# Swaps in a nanobody directed at a DNA-binding protein

The target was a DNA-binding protein, or possibly one domain of it: MNNLMTTKQVADFCGVSVSTVLRWNSVNRRTGQKYRPDFPDPDIKSCPNKWASRKIYKFAGVIEECEAAQI

The starting nanobody, numbered sequentially like the target, was: EVQLVESGGGLVQPGGSLRLSCAASGFTLSSHTMSWVRQAPGKGLEWIGLILESGKTFYNPSLESLVTISRDNSKNTLYLQMNSLRAEDTATYYCARVGRNENLARLLLILDVWGQGTTVTVSS

Modelled complex:
């Protein structure tokens, strides 16, 4: 993976706030599921977290691959 | 009044290069994420790439080796450099501003301001 995005870059790319991205990545402890299950997990868990850009492109719907389309 | 106007399209030979321009008025380009998309005749829209407010760029992986997005903040102008053009690159090219999207039940890129498009024809 040659391109990584920080939380801020993900927010800017998607047109949302940083707090929205943080919310998407949060886990509901009662269900064990993320509050936004289709939002990908970070590829590098650090400060800040980083995501492979291709995963964010698929989440945002700007590309589609042979896998399932995002909704 | 917010407006985007593309220019620089035309007829180009296969293997050639072309730089498209997108002049913005009514807003500051560097305060927004900006995107290029294209539509080949009879086809749907294809995302080319975008440039963040910070200047960081992201590209459609299928086009990454062929295109470069840049901007000139002093001229409030966005650019798309295209190299090694082929017939399949014949399309109408649009620049667009990425809008706010706090309701992501599904996301296609939300493009709230569009240019009229500029047509690129690659033919010998």
């Amino acid at each position: 993976m040659n391109n990584l995005m920080t939380t801020k870059q993900v927010a800017d790319f998607c047109g949302v706030s940083v707090s929205t991205v943080l919310r998407w990545n949060s886990v509901n402890r009662r269900t064990g599921q993320k509050y936004r299950p289709d939002f990908p997990d970070p590829d590098i868990k650090s400060c800040p977290n980083k995501w492979a850009s291709r995963k964010i492109y698929k989440f945002a719907g700007v590309i589609e691959e042979c896998e399932a389309a995002q909704i | 009044e917010v407006q985007l106007v593309e220019s620089g399209g035309g007829l180009v030979q296969p293997g050639g290069s072309l730089r498209l321009s997108c002049a913005a008025s009514g807003f500051t380009l560097s305060s927004h994420t900006m995107s290029w998309v294209r539509q080949a005749p009879g086809k749907g829209l294809e995302w080319i790439g975008l440039i963040l407010e910070s200047g960081k760029t992201f590209y459609n992986p299928s086009l990454e080796s062929l295109v470069t997005i840049s901007r000139d903040n002093s001229k409030n102008t966005l650019y798309l450099q295209m190299n090694s053009l082929r017939a399949e690159d014949t399309a109408t090219y649009y620049c667009a501003r990425v809008g706010r999207n706090e309701n992501l039940a599904r996301l296609l890129l939300i493009l709230d301001v569009w240019g009229q498009g500029t047509t690129v024809t690659v033919s010998s």

All structures and outcomes described here were computed, and none was measured.

The first design, F58I+N101D+L107I, altered three binder residues. F58 had rested against target M5, F13, S53 and Y57, N101 had shared a backbone hydrogen bond with target G15, and L107 had grazed target C14 and A60. The predicted verdict was a large loss against the start. No reliable pose emerged, perhaps because isoleucine could not cover the surface beneath the ring.

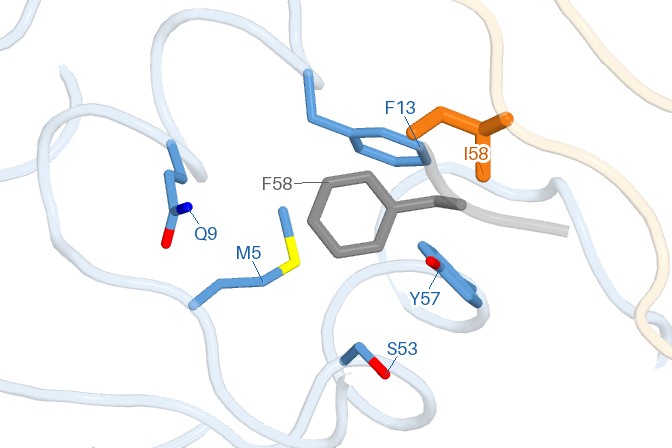
F58I beside target M5, F13 and Y57, with the old side chain gray, the new one orange and target residues blue. Throughout, dashed lines are the polar contacts of just the one model drawn; the text counts only contacts that most of the models share.

R100S shortened an arginine in the binder's CDR3 loop that had only brushed target G15. Its predicted effect on binding was negative. The complex could not be modelled confidently, and so faint a contact did not explain the loss.

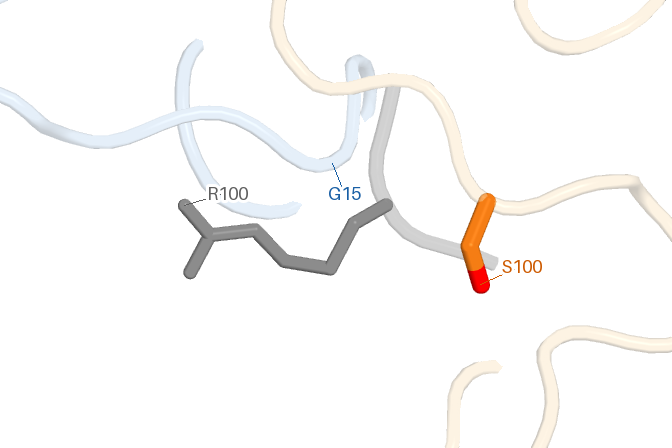
R100S beside target G15.

R100F placed an aromatic ring at the same position near target G15. Compared with the start, still the working design, the computed outcome was a large loss. No dependable pose was found. Both failures suggested that arginine's charge or reach mattered.

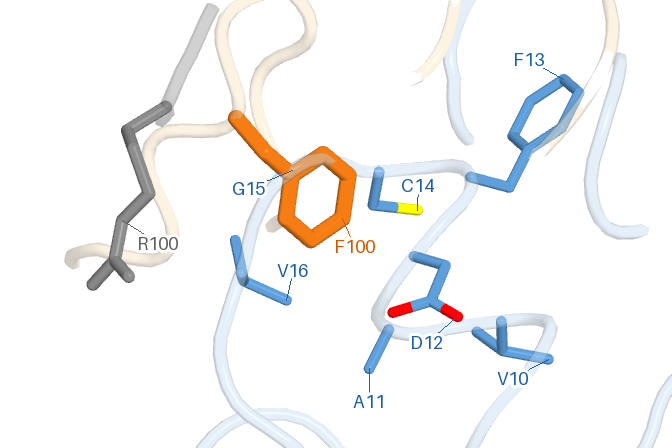
R100F, overlaid on the earlier pose, near target V10 through V16.

E102L+L104Q+L107W changed CDR3, where L104 had leaned on target W24 and F59, E102 had skimmed target G15, V16, S17 and T20, and L107 had grazed target C14 and A60. The binder's predicted hold was essentially unchanged, and the swaps were not kept. In a shifted pose, L102 and Q104 lacked steady contacts and W107 brushed target A60. A new hydrogen bond from binder T33 to the target's D12 backbone may have compensated.

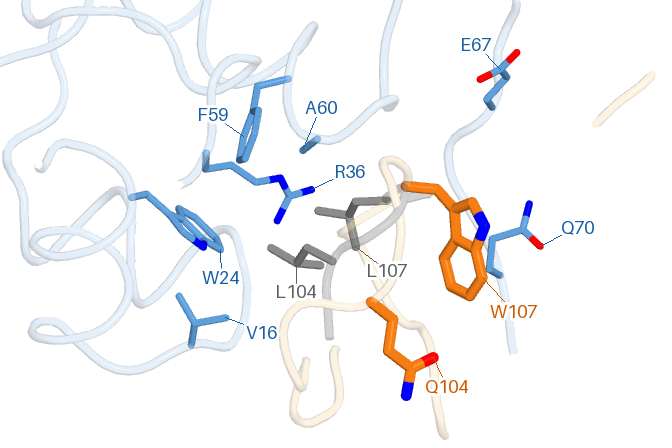
L104Q+L107W near target W24, R36, F59 and A60.

L104I+L107V gave beta-branched side chains to the positions facing target W24 and F59, and C14 and A60. Predicted recognition was better, and this became the working design. The binder shifted, with the I104 backbone hydrogen-bonding to target R36 and V107 grazing that arginine. Binder T33 bonded to the target's D12 backbone, and the binder's T57 backbone to target N2. These bonds probably outweighed binder E53 approaching the like-charged target D12.

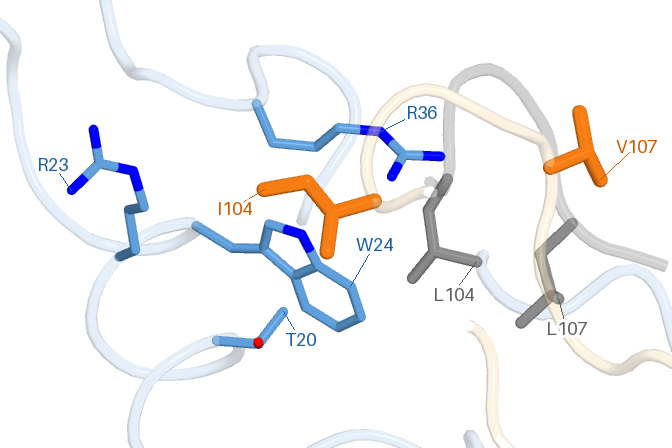
L104I+L107V near target W24 and R36, with the old binder overlaid on the new pose.

In L52K+F58I+V98H, L52 had covered target Q9, D12 and F13, F58 had met target N2, M5, F13 and Y57, and V98 had skirted target F13 through G15. The computed verdict was a heavy loss. With no trustworthy pose, the cause stayed uncertain, though all three swaps could have disturbed packing around target F13.

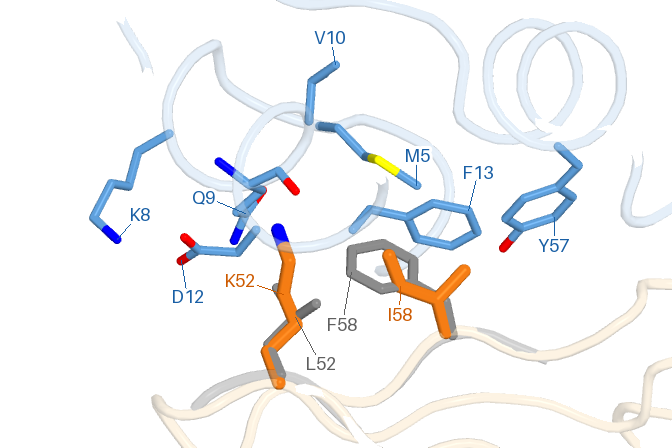
L52K+F58I, overlaid on the earlier pose, near target D12, F13 and Y57.

L52Q+K56S+F58I replaced the same two CDR2 residues over target F13, along with K56, which had hydrogen-bonded to target N2. The expected effect on binding was strongly negative. No convincing complex formed in the prediction, and thinner hydrophobic cover was again a plausible cause.

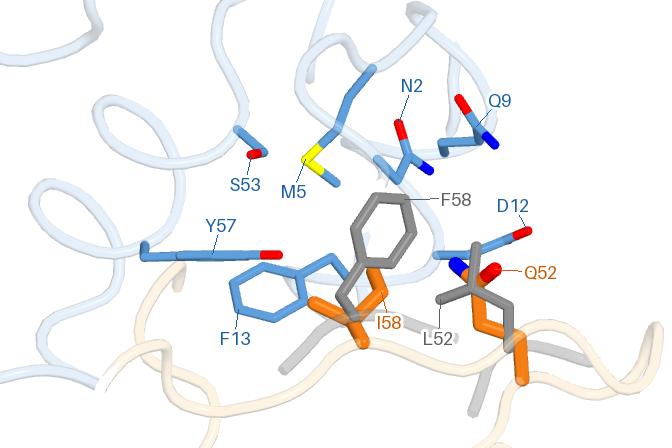
L52Q+F58I near target M5, Q9, F13 and Y57.

In Y59L+L108V+L109M, Y59 had lightly touched target N2 and Y57, L108 had brushed target A60, and L109 had rested on target V62. Against the working design, the predicted outcome was a wash, and nothing was carried forward. M109 reached target F13 as well as V62. Binder R100 gained a hydrogen bond to the target's V16 backbone, while binder R106 lost one to target R36. These positions apparently tolerated some hydrophobic variation.

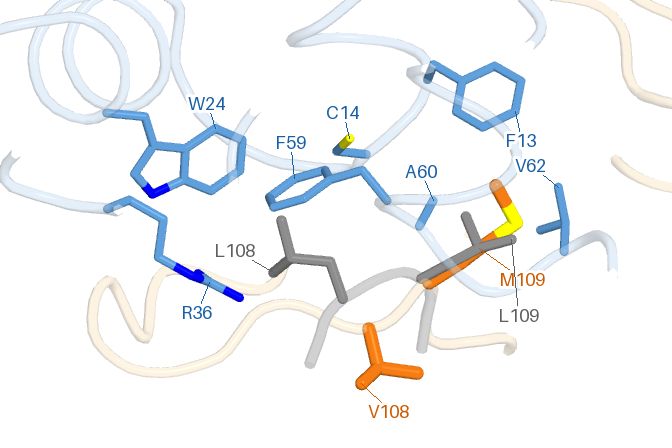
L108V+L109M near target F13, A60 and V62.

L52H+F58V+R100W exchanged two residues lying on target F13 and the arginine near target G15. The modelled hold loosened greatly, leaving no credible pose. Weaker packing and the missing arginine could each have contributed.

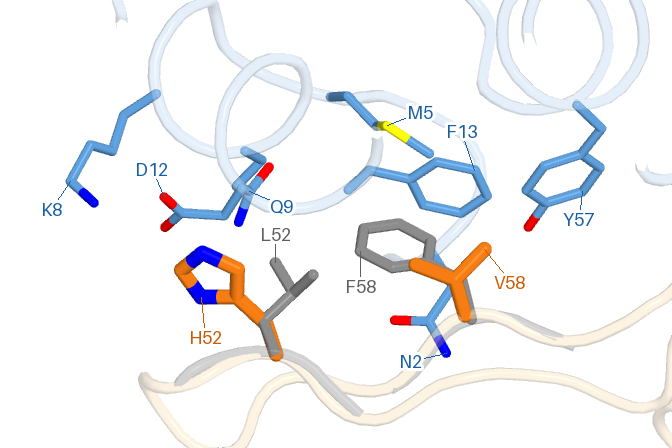
L52H+F58V, overlaid on the earlier pose, near target D12, F13 and Y57.

F58N+L109V put an amide where the ring had met target N2, M5, F13 and Y57, and shortened the side chain on target V62. Predicted recognition was far poorer. No pose could be trusted, but a small polar residue seemed ill suited to that largely hydrophobic patch.

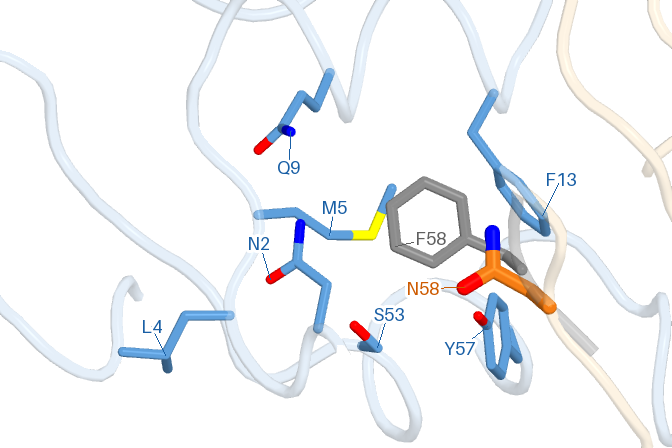
F58N beside target M5, F13 and Y57.

In L52S+N101D, L52 had covered target Q9, D12 and F13, and N101 had bonded to target G15, backbone to backbone. The predicted verdict was a loss. The binder moved, its S52 and S54 hydrogen-bonding to target D12 and its E102 engaging target T20 and R36. However, D101 had no steady contact, and binder T33 and K56 lost their hydrogen bonds. The new contacts apparently could not replace the old.

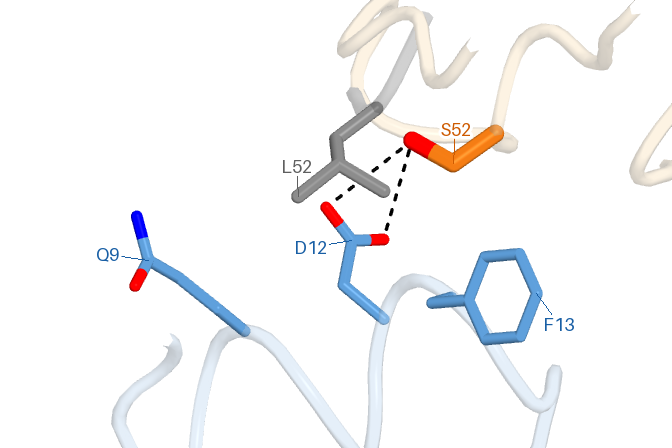
L52S beside target Q9, D12 and F13.

K56S+N101D+L108F changed the lysine bonded to target N2, the asparagine bonded to target G15 and the leucine brushing target A60. The computed effect on binding was positive, making this the working design. S56 only grazed target N2 and Q9, D101 kept the backbone bond, and F108 skimmed target A60 and G61. These contacts did not account for the gain.

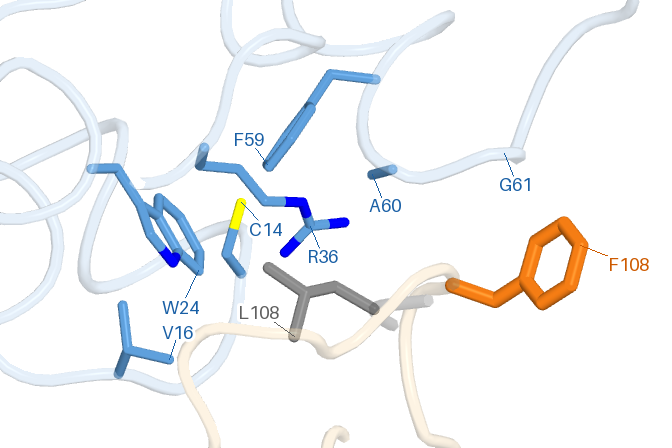
L108F near target F59, A60 and G61.

F108Y added a hydroxyl to the ring beside target A60 and G61. Relative to the working design, the predicted outcome was a large loss. No reliable pose remained to show why, though the hydroxyl may have lacked room or a bonding partner.

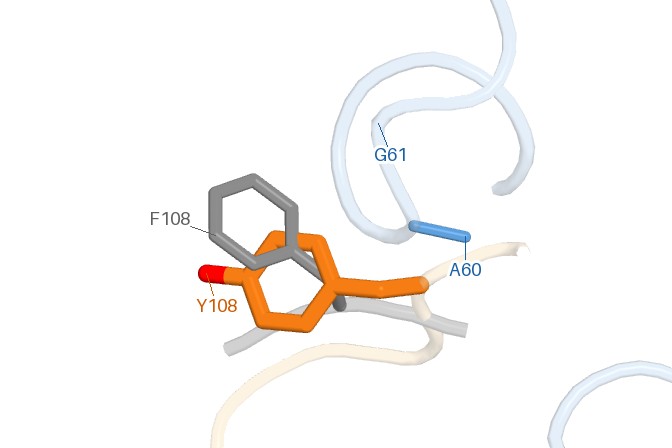
F108Y beside target A60 and G61.

In T33M+T57H+V107E, T33 had bonded to the target's D12 backbone, the T57 backbone had bonded to target N2, and V107 had grazed target R36, F59 and A60. The predicted hold loosened sharply, and the binder's placement became uncertain. Losing the T33 hydroxyl or setting a charge beside nonpolar residues could have been responsible.

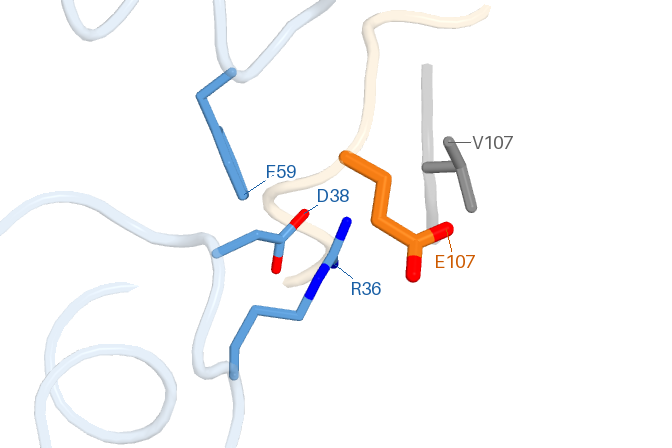
V107E, overlaid on the earlier pose, near target R36, D38 and F59.

F58V+E102D shortened two residues. F58 had lain against target N2, M5, F13, S53 and Y57, while E102 had contacted target V16 and hydrogen-bonded to target S17 and T20. Computed recognition was much poorer. There was no dependable pose, possibly because the shorter side chains could not reach their partners.

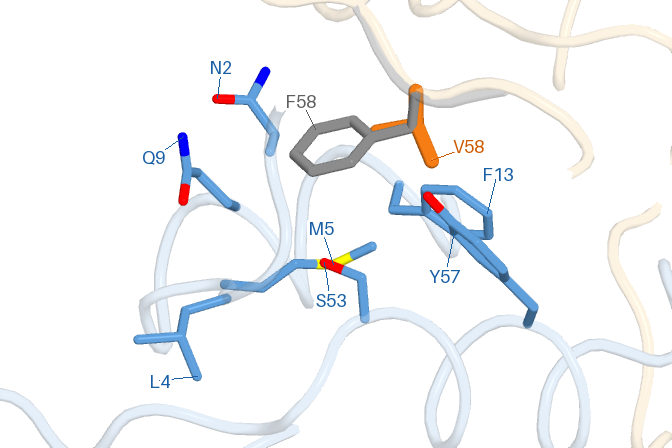
F58V, overlaid on the earlier pose, near target M5, F13 and Y57.

F108L restored leucine where the ring had skimmed target A60 and G61. The predicted verdict was a gain, and this became the working design. L108 merely brushed target G61 and V62, but the pose shifted. Binder R100 settled on target V16, binder A105 met target W24, and the binder's N103 backbone bonded to target R36, while binder L109 gave up its contacts with target C14, A60 and V62. Leucine probably let the loop seat better, implying that the earlier gain came from K56S+N101D.

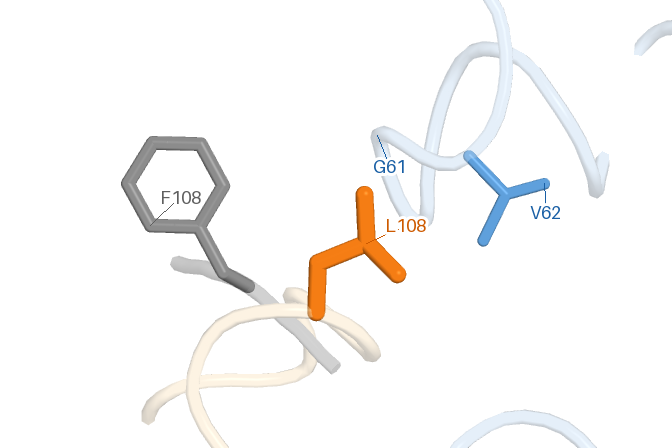
F108L near target G61 and V62, with the old binder overlaid on the new pose.

T33Q+L50Y enlarged the threonine bonded to the target's D12 backbone and the leucine resting on target F13. The modelled effect on binding was strongly negative. Y50 lay against target F13 and bonded to its backbone, but Q33 touched D12 without the hydrogen bond, and binder N103 and I104 lost their bonds to target R36. The added bulk may have unsettled CDR3.

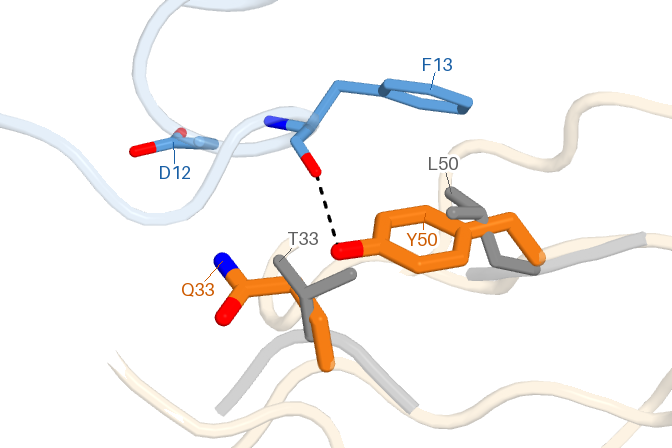
T33Q+L50Y beside target D12 and F13.

L52S+R100E replaced the leucine over target Q9, D12 and F13, and the arginine that had lain along target G15 and V16, bonding to the latter's backbone. Against the working design, the computed outcome was a large loss. In a shifted pose, binder S52, S54 and S56 hydrogen-bonded to target D12, but E100 had no steady partner and binder T33 and T57 lost their bonds. Serine bonds again seemed poor compensation.

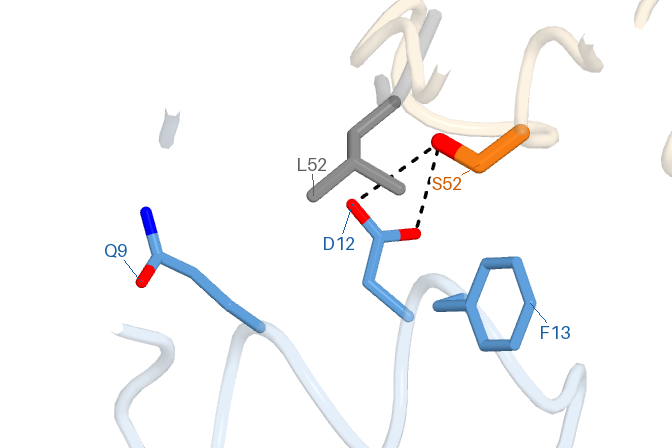
L52S beside target Q9, D12 and F13.

The best design overall carried K56S+N101D+L104I+L107V and was predicted to bind far better than the start: EVQLVESGGGLVQPGGSLRLSCAASGFTLSSHTMSWVRQAPGKGLEWIGLILESGSTFYNPSLESLVTISRDNSKNTLYLQMNSLRAEDTATYYCARVGRDENIARVLLILDVWGQGTTVTVSS

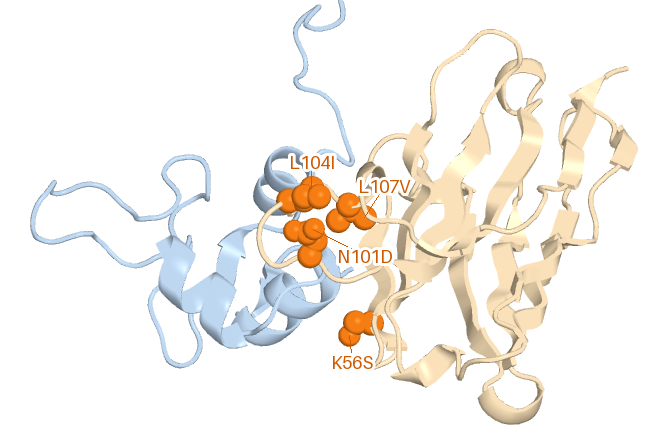
The final complex, with the target pale blue, the binder pale orange and side chains that differ from the start as orange spheres.

The predictions favored hydrophobic cover over the target's helical F13 and Y57, supplied by binder W47, L50, L52, F58, P61 and V107. Every design that replaced the ring at 58 or the leucine at 52 fared worse, although neither was changed alone. Around this core they favored a small hydrogen-bonding threonine at 33, arginine at 100 along target G15 and V16, and glutamate at 102 reaching target S17 and T20. They also favored aliphatic side chains at 104, 107 and 108, in a CDR3 whose backbone bonded to target G15, R36 and A60 and whose A105 rested on target W24 and F59. The clearest things to avoid were losing R100 and placing tyrosine at 108. Combined swaps also argued against polar residues at 52, smaller ones at 58, extra bulk at 33 and 50, and a negative charge at 107.